# Substitutions in a nanobody against a bacterial endonuclease

The target is a predicted bacterial endonuclease distantly related to archaeal Holliday junction resolvase.

Target sequence: MSNFELQEKAVKAATRFIERKGYELLEAGWTSPEGTRIDLVANDEDTLVFIDVTATEYGEGGFEGGKVKRSDLEIAAASWLAGNSPDGEIQVRFDIIDMLVVSADRALLRHHINAFSCGVE

Starting nanobody, numbered sequentially along the chain: QVQLVESGGGSVQAGGSLRLSCAASGQTSSIFMMGWFRQAPGKEREGVAALVPKVNRTYYADSVKGRFTVSLDNAKNTVYLQMNSLKPEDTALYYCAAAFSLLYYPGNPRSYDYWGQGTQVTVSA

Predicted structure:
Amino acid sequence: MSNFELQEKAVKAATRFIERKGYELLEAGWTSPEGTRIDLVANDEDTLVFIDVTATEYGEGGFEGGKVKRSDLEIAAASWLAGNSPDGEIQVRFDIIDMLVVSADRALLRHHINAFSCGVE
Amino acid sequence: QVQLVESGGGSVQAGGSLRLSCAASGQTSSIFMMGWFRQAPGKEREGVAALVPKVNRTYYADSVKGRFTVSLDNAKNTVYLQMNSLKPEDTALYYCAAAFSLLYYPGNPRSYDYWGQGTQVTVSA
């Protein structure tokens, strides 16, 4: 499976996962003017969540954590907000969803809520 | 440990222009975002404009779009707010603010860690 196909499937699986947790999906696959990709943008109640999704095939190492630097993701999130600003007091959060693909139809998933808080990478 | 000093406030007639300055000192390399806020008597502090220095990305409140421009002089660690076509409704105490990370929406005062003391802008009819 190509890296693009793996990532596309991972983002779709992550979308289903967060929707089952009650998040409202706002954006999938958005690229900032600076070239940084945000895989998912979603509401978790009163919090706007920017999510970096990574996927690795079994046997290439374990879970990898995020693929985007905190600072680059923050810049991309600010750019998204410049074009999509709602009024009010929206808190912002950065999550990682990290997937390990075991077979064609089976993956393990870890959701790291607030993975970049107090943000030294 | 960032200090912010605003200047450039004053009185002007409607339709006039002013340029505010905010000089930053201290650990300015840690600044992720700078914002301009204003507070009129009896009103809550509201976001006016914001700028992310590293990429020069800007944000404006709808009420000031097309009239106000935020800009940065990296050499002087100074952010400017050019205010054109001023209206009496723009009368307020204007604050500069700095944030180390994106924790809230850029127009939300809670995003900002450091604040200046403010400079008064008064626009007469």
């Amino acid at each position: 499976m190509s890296n693009f196909e793996l990532q596309e499937k991972a983002v779709k699986a992550a979308t289903r996962f967060i929707e089952r947790k009650g998040y409202e999906l706002l954006e999938a696959g958005w690229t900032s003017p600076e070239g940084t990709r945000i895989d998912l943008v979603a509401n978790d109640e009163d919090t706007l969540v920017f999510i970096d999704v990574t996927a690795t095939e079994y046997g290439e190492g374990g879970f990898e954590g995020g693929k985007v630097k905190r600072s680059d993701l923050e810049i991309a999130a600010a750019s998204w907000l410049a074009g999509n600003s709602p009024d009010g007091e929206i808190q912002v959060r950065f999550d990682i969803i990290d997937m390990l693909v075991v077979s064609a139809d089976r993956a393990l998933l870890r959701h790291h809520i607030n993975a970049f808080s107090c943000g030294v990478e | 440990q960032v200090q912010l000093v605003e200047s450039g406030g004053g009185s002007v007639q409607a339709g006039g222009s002013l340029r505010l300055s905010c000089a930053a000192s201290g650990q300015t390399s840690s600044i992720f975002m700078m914002g301009w806020f204003r507070q009129a008597p009896g009103k809550e502090r509201e976001g006016v404009a914001a700028l992310v220095p590293k990429v020069n990305r800007t944000y404006y409140a709808d009420s000031v779009k097309g009239r106000f421009t935020v800009s940065l002089d990296n050499a002087k660690n100074t952010v400017y707010l050019q205010m054109n076509s001023l209206k009496p409704e723009d009368t307020a105490l204007y604050y500069c603010a700095a944030a180390f990370s994106l924790l809230y929406y850029p127009g939300n005062p809670r995003s900002y860690d450091y604040w200046g003391q403010g400079t008064q802008v008064t626009v007469s009819a």

Every structure and binding outcome here was computed, with none measured.

## Leu102 to Met

Changing Leu102 to Met in the binder's CDR3 was expected to reduce affinity. Leucine had nestled against target Ala77, Ala78 and Leu81 on a helix and Val92 on a strand, while its backbone hydrogen-bonded to target Glu74. The mutant could not be placed reliably, suggesting that this hydrophobic patch suits branched leucine better than flexible methionine.

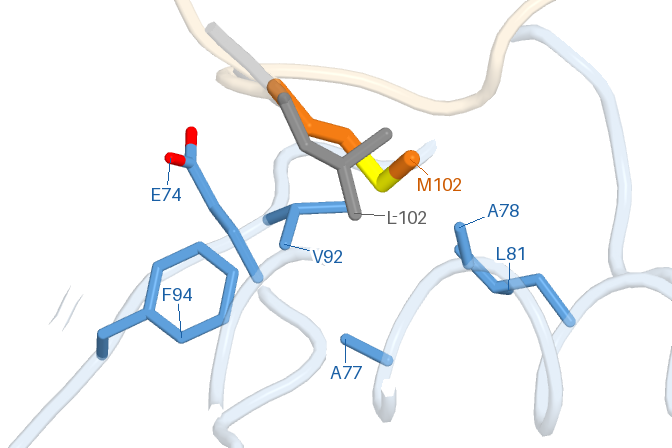
Leu102 to Met near target Glu74, Ala77, Ala78, Leu81 and Val92, with the old side chain gray, the new one orange and target residues blue. Here and below, any dashes link polar atoms that lie close in one sampled model; only those that persist from model to model count as bonds in the text.

## Ser101 to Tyr and Pro106 to Trp

With Ser101 to Tyr and Pro106 to Trp, both in CDR3, the modelled interaction got weaker. The serine had only grazed target Arg70 and Glu74, and the proline target Leu81. No dependable binding geometry emerged with the bulky aromatics, and either could have been responsible.

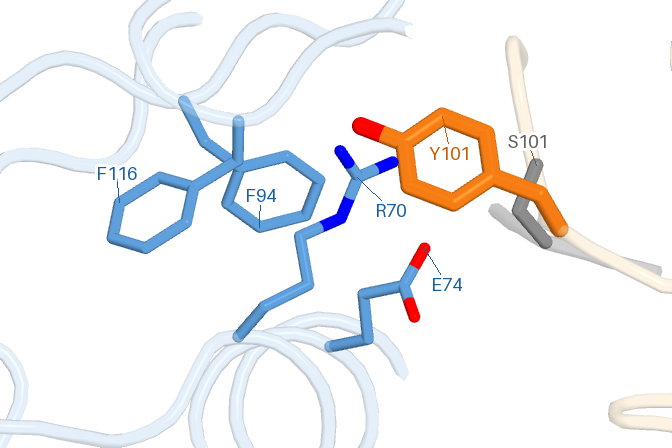
Ser101 to Tyr, overlaid on the earlier pose, near target Arg70, Glu74, Phe94 and Phe116.

## Thr58 to Ile and Asn108 to Ile

The modelled interface deteriorated with Thr58 to Ile in CDR2 and Asn108 to Ile in CDR3. The threonine had made no lasting contact, and the asparagine had merely brushed the target loop at Gly88 and Glu89. The mutant's position was uncertain, which such sparse contacts do not explain.

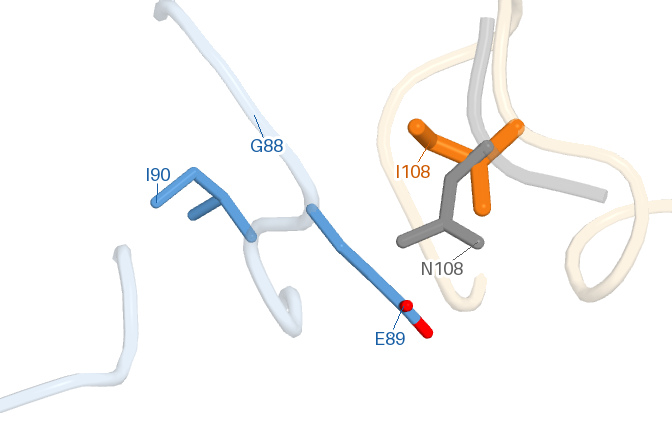
Asn108 to Ile near target Gly88, Glu89 and Ile90.

## Ser101 to His and Asn108 to Ser

Combining Ser101 to His and Asn108 to Ser in CDR3 was expected to enhance affinity greatly. Where serine had hardly reached, histidine lay against target Arg70 and Glu74 and hydrogen-bonded to the glutamate. Binder Ser108 turned a glancing contact into a hydrogen bond with target Glu89. Both polar side chains plausibly suited their charged neighbours, though their contributions could not be separated. This mutant became the incumbent, the best design so far and the parent of subsequent mutants.

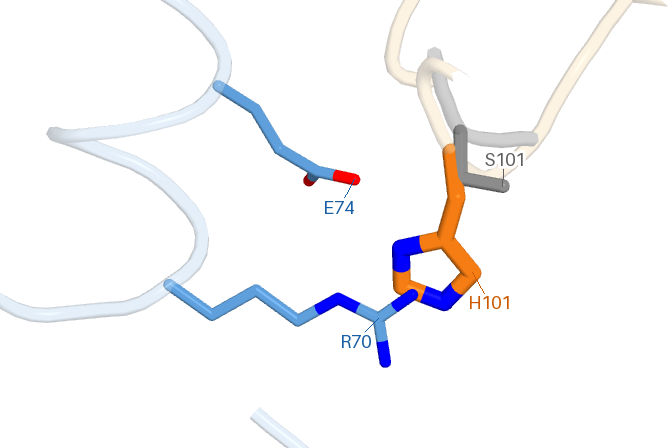
Ser101 to His beside target Arg70 and Glu74.

## Leu102 to Met and Leu103 to Met

The CDR3 pair Leu102 to Met and Leu103 to Met made the modelled interaction weaker. Both positions kept their backbone hydrogen bonds, to target Glu74 and Val92 respectively. Met102 still touched target Ala77 and, like binder Tyr105, gained contact with target Leu81, but it no longer rested against Glu74, Ala78 or Val92. A poorer fit at 102 would agree with the earlier single substitution.

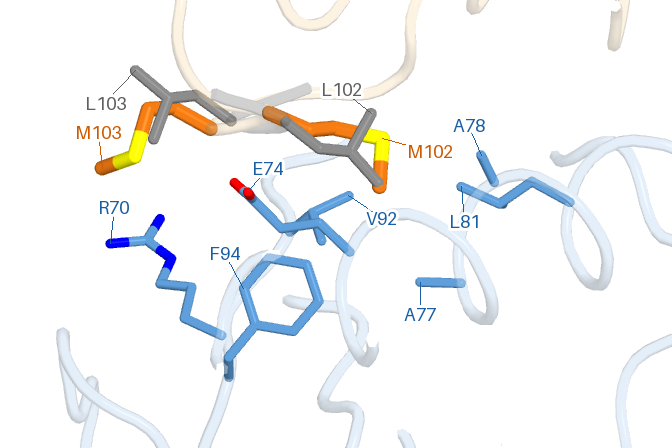
Leu102 to Met and Leu103 to Met near target Glu74, Ala77, Ala78, Leu81 and Val92.

## Phe32 to Trp

Changing Phe32 to Trp in CDR1 was expected to reduce affinity sharply. The phenyl ring had leaned on Glu74 and Ile75 of the target helix, whereas the tryptophan mutant had no trustworthy placement. The larger indole may not fit that space.

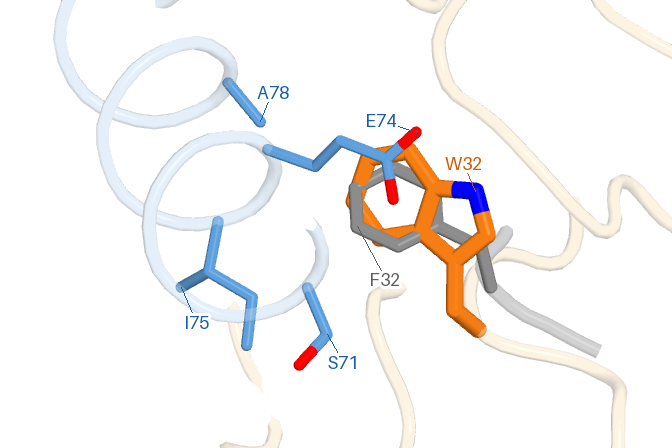
Phe32 to Trp near target Ser71, Glu74, Ile75 and Ala78.

## Tyr59 to Arg and Leu103 to Ile

Tyr59 to Arg in CDR2, together with Leu103 to Ile in CDR3, made the modelled interface deteriorate severely. The tyrosine had covered target Ala78 and Ala82 and hydrogen-bonded to the Ala78 backbone, while the leucine's backbone had paired with target Val92. The mutant could not be positioned with confidence. A charge over the alanines, or branching close to the paired backbone, might have been the cause.

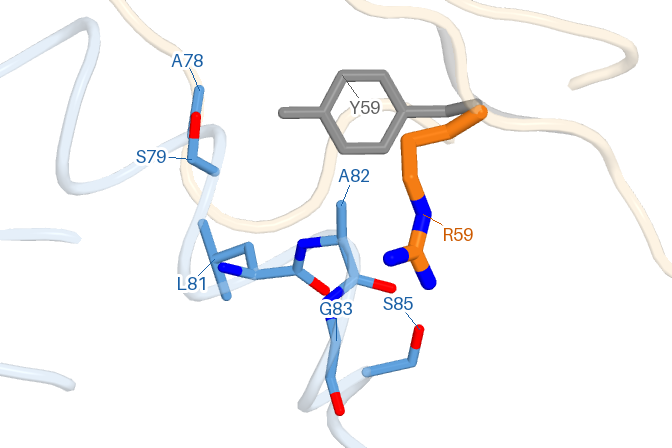
Tyr59 to Arg, overlaid on the earlier pose, near target Ala78, Leu81 and Ala82.

## His101 to Tyr and Pro109 to Lys

The modelled interaction got much weaker with His101 to Tyr and Pro109 to Lys in CDR3. Histidine had engaged target Arg70 and Glu74, whereas proline had only skimmed target Glu89. No reliable complex was predicted. The longer ring may have fitted poorly, or losing the rigid proline may have loosened the binder loop.

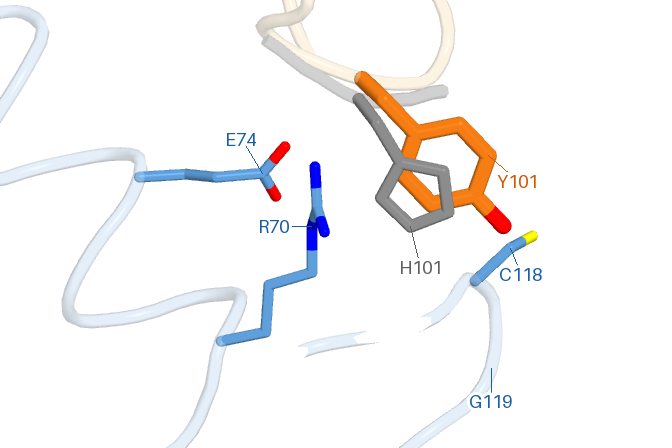
His101 to Tyr near target Arg70, Glu74, Cys118 and Gly119.

## Arg57 to Ile

The single substitution Arg57 to Ile in CDR2 was expected to enhance affinity. Arginine had formed a salt bridge with target Glu34, hydrogen-bonded to Ser79 and touched Ala82. Isoleucine instead sat against target Ala78 and Ser79. Elsewhere, binder Ser108 settled against target Glu89, while binder Val55, Leu102 and Tyr105 lost contact with target Glu34, Ala78 and Ile90, respectively.

Salt bridges near solvent often contribute little, so compact nonpolar contact with the helix may have been worth more. This mutant became the incumbent.

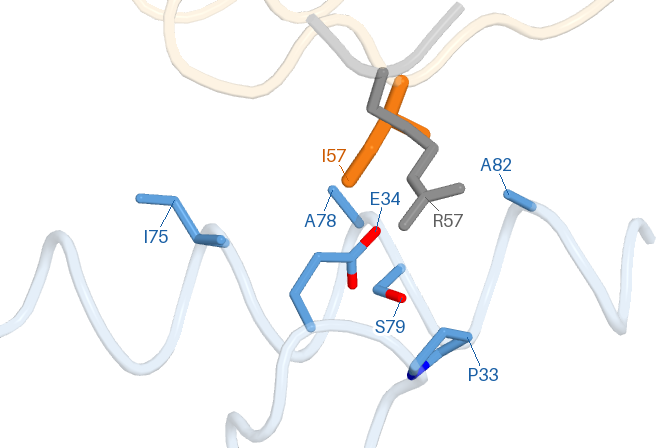
Arg57 to Ile near target Glu34, Ala78, Ser79 and Ala82.

## Tyr59 to Ile and Tyr105 to Arg

With Tyr59 to Ile in CDR2 and Tyr105 to Arg in CDR3, the modelled interface deteriorated markedly. Ile59 touched only target Ala82, giving up Ala78, Leu81 and the hydrogen bond. Arg105 kept the backbone pairing with target Ile90 but left Ser85 and Pro86 to contact Gly88 and hydrogen-bond to its backbone. The binder shifted, and its His101 and Ser108 no longer lay against target Glu74 and Glu89. The flat rings may together have steadied its orientation.

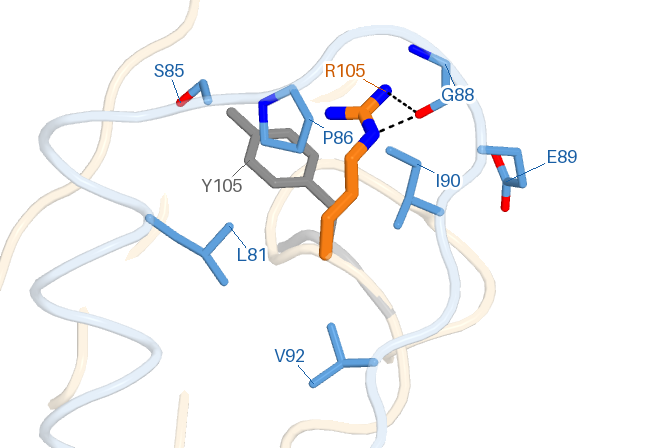
Tyr105 to Arg near target Ser85, Pro86, Gly88 and Ile90.

## Tyr59 to Gly and Tyr104 to Phe

Tyr59 to Gly in CDR2, paired with Tyr104 to Phe in CDR3, was expected to reduce affinity. Phenylalanine preserved the contact with target Gln91, but glycine retained none of tyrosine's hold on the helix. Binder Pro106 reached target Leu81, while binder Ile57 and His101 lost their packing against target Ala78 and Glu74. Removing the ring at 59 seems the likelier cause, although it was not tested alone.

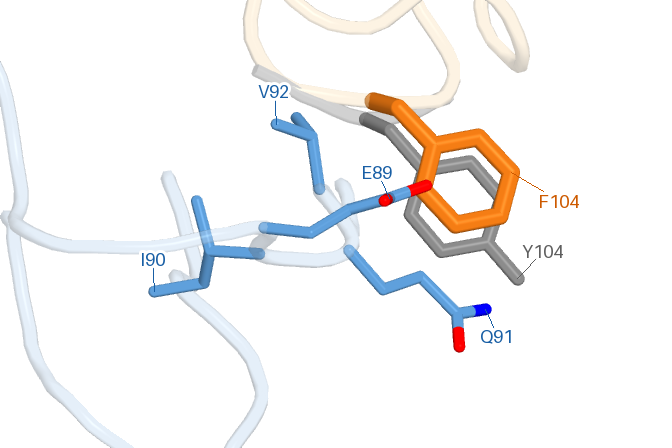
Tyr104 to Phe near target Glu89, Ile90, Gln91 and Val92.

## Gly107 to Leu and Ser111 to Ala

The modelled interaction got stronger with Gly107 to Leu and Ser111 to Ala in CDR3. Neither position touched the target consistently, before or after. Binder Leu102, however, gained contact with target Ala78 and Leu81, while binder Tyr59 stopped resting on Ala78. The substitutions may have shaped the loop indirectly, but the contacts do not establish a mechanism. Both were carried into the new incumbent.

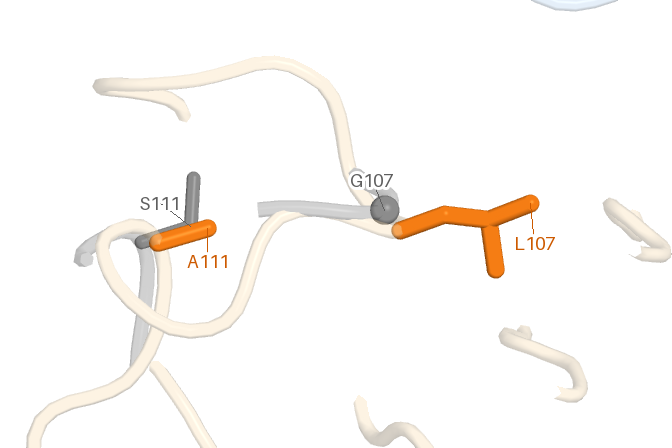
Gly107 to Leu and Ser111 to Ala, with no target residue close enough to be drawn.

## His101 to Glu and Ser108 to Asn

Making His101 to Glu and Ser108 to Asn in CDR3 was expected to reduce affinity. Histidine had by then hydrogen-bonded to both target Arg70 and Glu74. Glutamate formed a salt bridge with the arginine but brought a like charge close to Glu74, perhaps cancelling the benefit. Asn108 exchanged contact with target Glu89 for a hydrogen bond to the Gly88 backbone. Binder Tyr105 also gained contact with target Gly88 and lost its hold on Ser85.

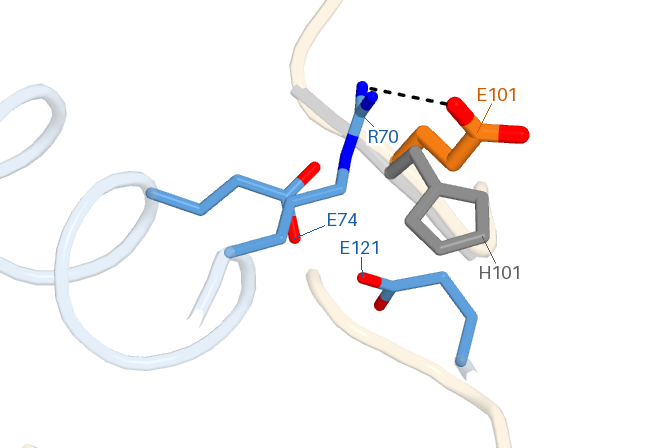
His101 to Glu near target Arg70, Glu74 and Glu121.

## Phe32 to Ile and Leu103 to Tyr

The modelled interface deteriorated with Phe32 to Ile in CDR1 and Leu103 to Tyr in CDR3. Isoleucine still touched target Glu74 and Ile75 but fell short of Ala78, which phenylalanine reached in this incumbent. Tyr103 kept the backbone pairing with target Val92 and added a hydrogen bond to Arg70. Reduced coverage of the helix may have outweighed that bond.

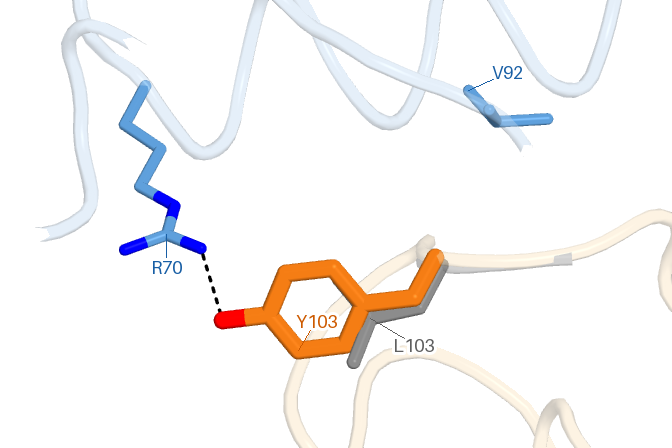
Leu103 to Tyr beside target Arg70 and Val92.

## Phe32 to Trp on the updated incumbent

Phe32 to Trp in CDR1 again made the modelled interaction far weaker. Phenylalanine had spanned target Glu74, Ile75 and Ala78, and tryptophan left the binder without a convincing placement. The same result in two backgrounds supports a limit on ring size here.

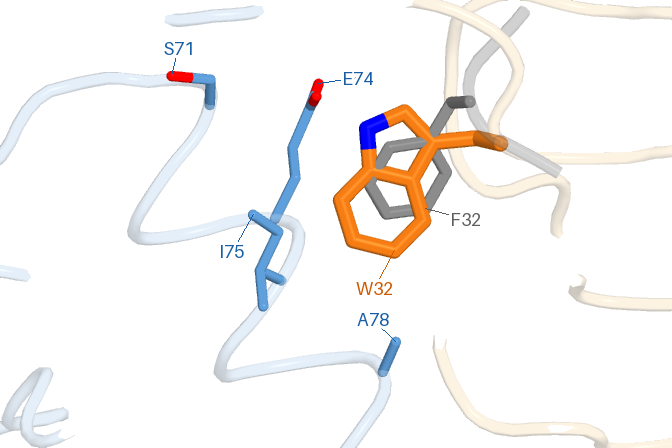
Phe32 to Trp near target Ser71, Glu74, Ile75 and Ala78.

## Thr58 to Asp and Leu102 to Arg

Thr58 to Asp in CDR2 with Leu102 to Arg in CDR3 was expected to reduce affinity drastically. The threonine had scarcely met target Ala82, whereas the leucine had filled the patch formed by target Glu74, Ala77, Ala78, Leu81 and Val92. The mutant's placement was unresolved. Burying a charge in that mostly nonpolar site is a plausible explanation, though aspartate may have contributed.

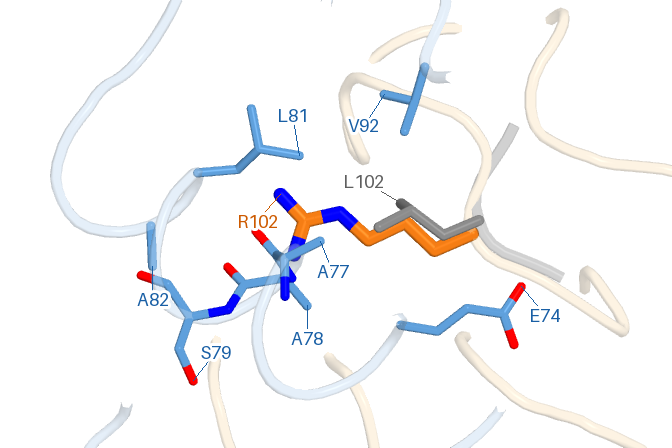
Leu102 to Arg, overlaid on the earlier pose, near target Glu74, Ala77, Ala78, Leu81 and Val92.

## His101 to Tyr and Tyr104 to Asp

With His101 to Tyr and Tyr104 to Asp in CDR3, the modelled interaction got weaker. Tyr101 lay against target Arg70 and Cys118 but lost histidine's hydrogen bonds and its contact with Glu74. Asp104 still touched target Gln91. Binder Leu103 also reached target Cys118, while binder Ser108 left target Glu89. The new contacts apparently did not compensate for those lost.

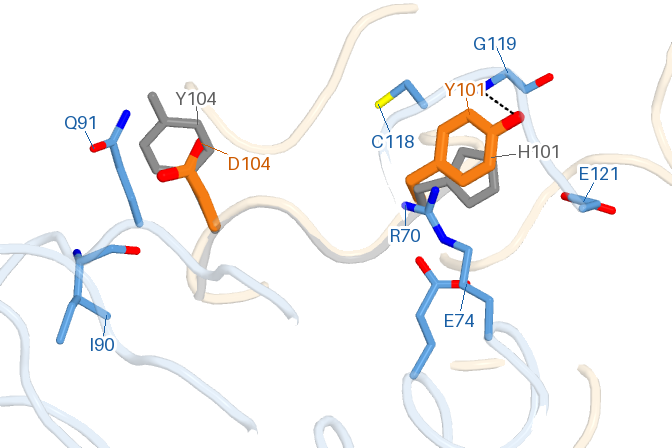
His101 to Tyr and Tyr104 to Asp near target Arg70, Glu74, Gln91 and Cys118.

## The resulting design

The best design carried Arg57 to Ile, Ser101 to His, Gly107 to Leu, Asn108 to Ser and Ser111 to Ala. Its interface was predicted with confidence, and it was expected to bind far more strongly than the starting nanobody.

Final sequence: QVQLVESGGGSVQAGGSLRLSCAASGQTSSIFMMGWFRQAPGKEREGVAALVPKVNITYYADSVKGRFTVSLDNAKNTVYLQMNSLKPEDTALYYCAAAFHLLYYPLSPRAYDYWGQGTQVTVSA

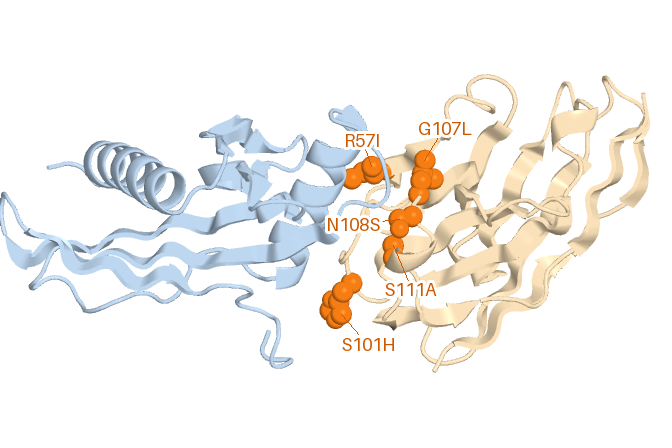
The whole final complex, with the target pale blue, the binder pale orange and side chains that differ from the start as orange spheres.

## What this target wants from a binder

Along the target helix from Glu74 to Ala82, the predictions favor closely fitted hydrophobic side chains. The binder's Leu102 lay between that helix and target Val92, while Phe32, Val55 and Ile57 covered the stretch from Ile75 to Ser79. Binder Tyr59 supplied both a ring against target Leu81 and Ala82 and a hydrogen bond to the Ala78 backbone.

Near the target strand, the predictions favor preserving the backbone pairing of binder 103 with target Val92 and binder 105 with target Ile90. Binder Tyr104 rested on target Gln91, and Tyr105 on Leu81, Ser85 and Pro86. At the charged edges, the preferred combination was binder His101 beside target Arg70 and Glu74 with a small polar Ser108 beside target Glu89, which also formed a salt bridge with binder Arg110.

The clearest binder substitutions to avoid are tryptophan at 32 and methionine at 102, and isoleucine is preferred over arginine at 57. Evidence from paired substitutions also argues, less firmly, against a charge at 102, tyrosine or glutamate at 101, and replacing Tyr59, Leu103 or Tyr105.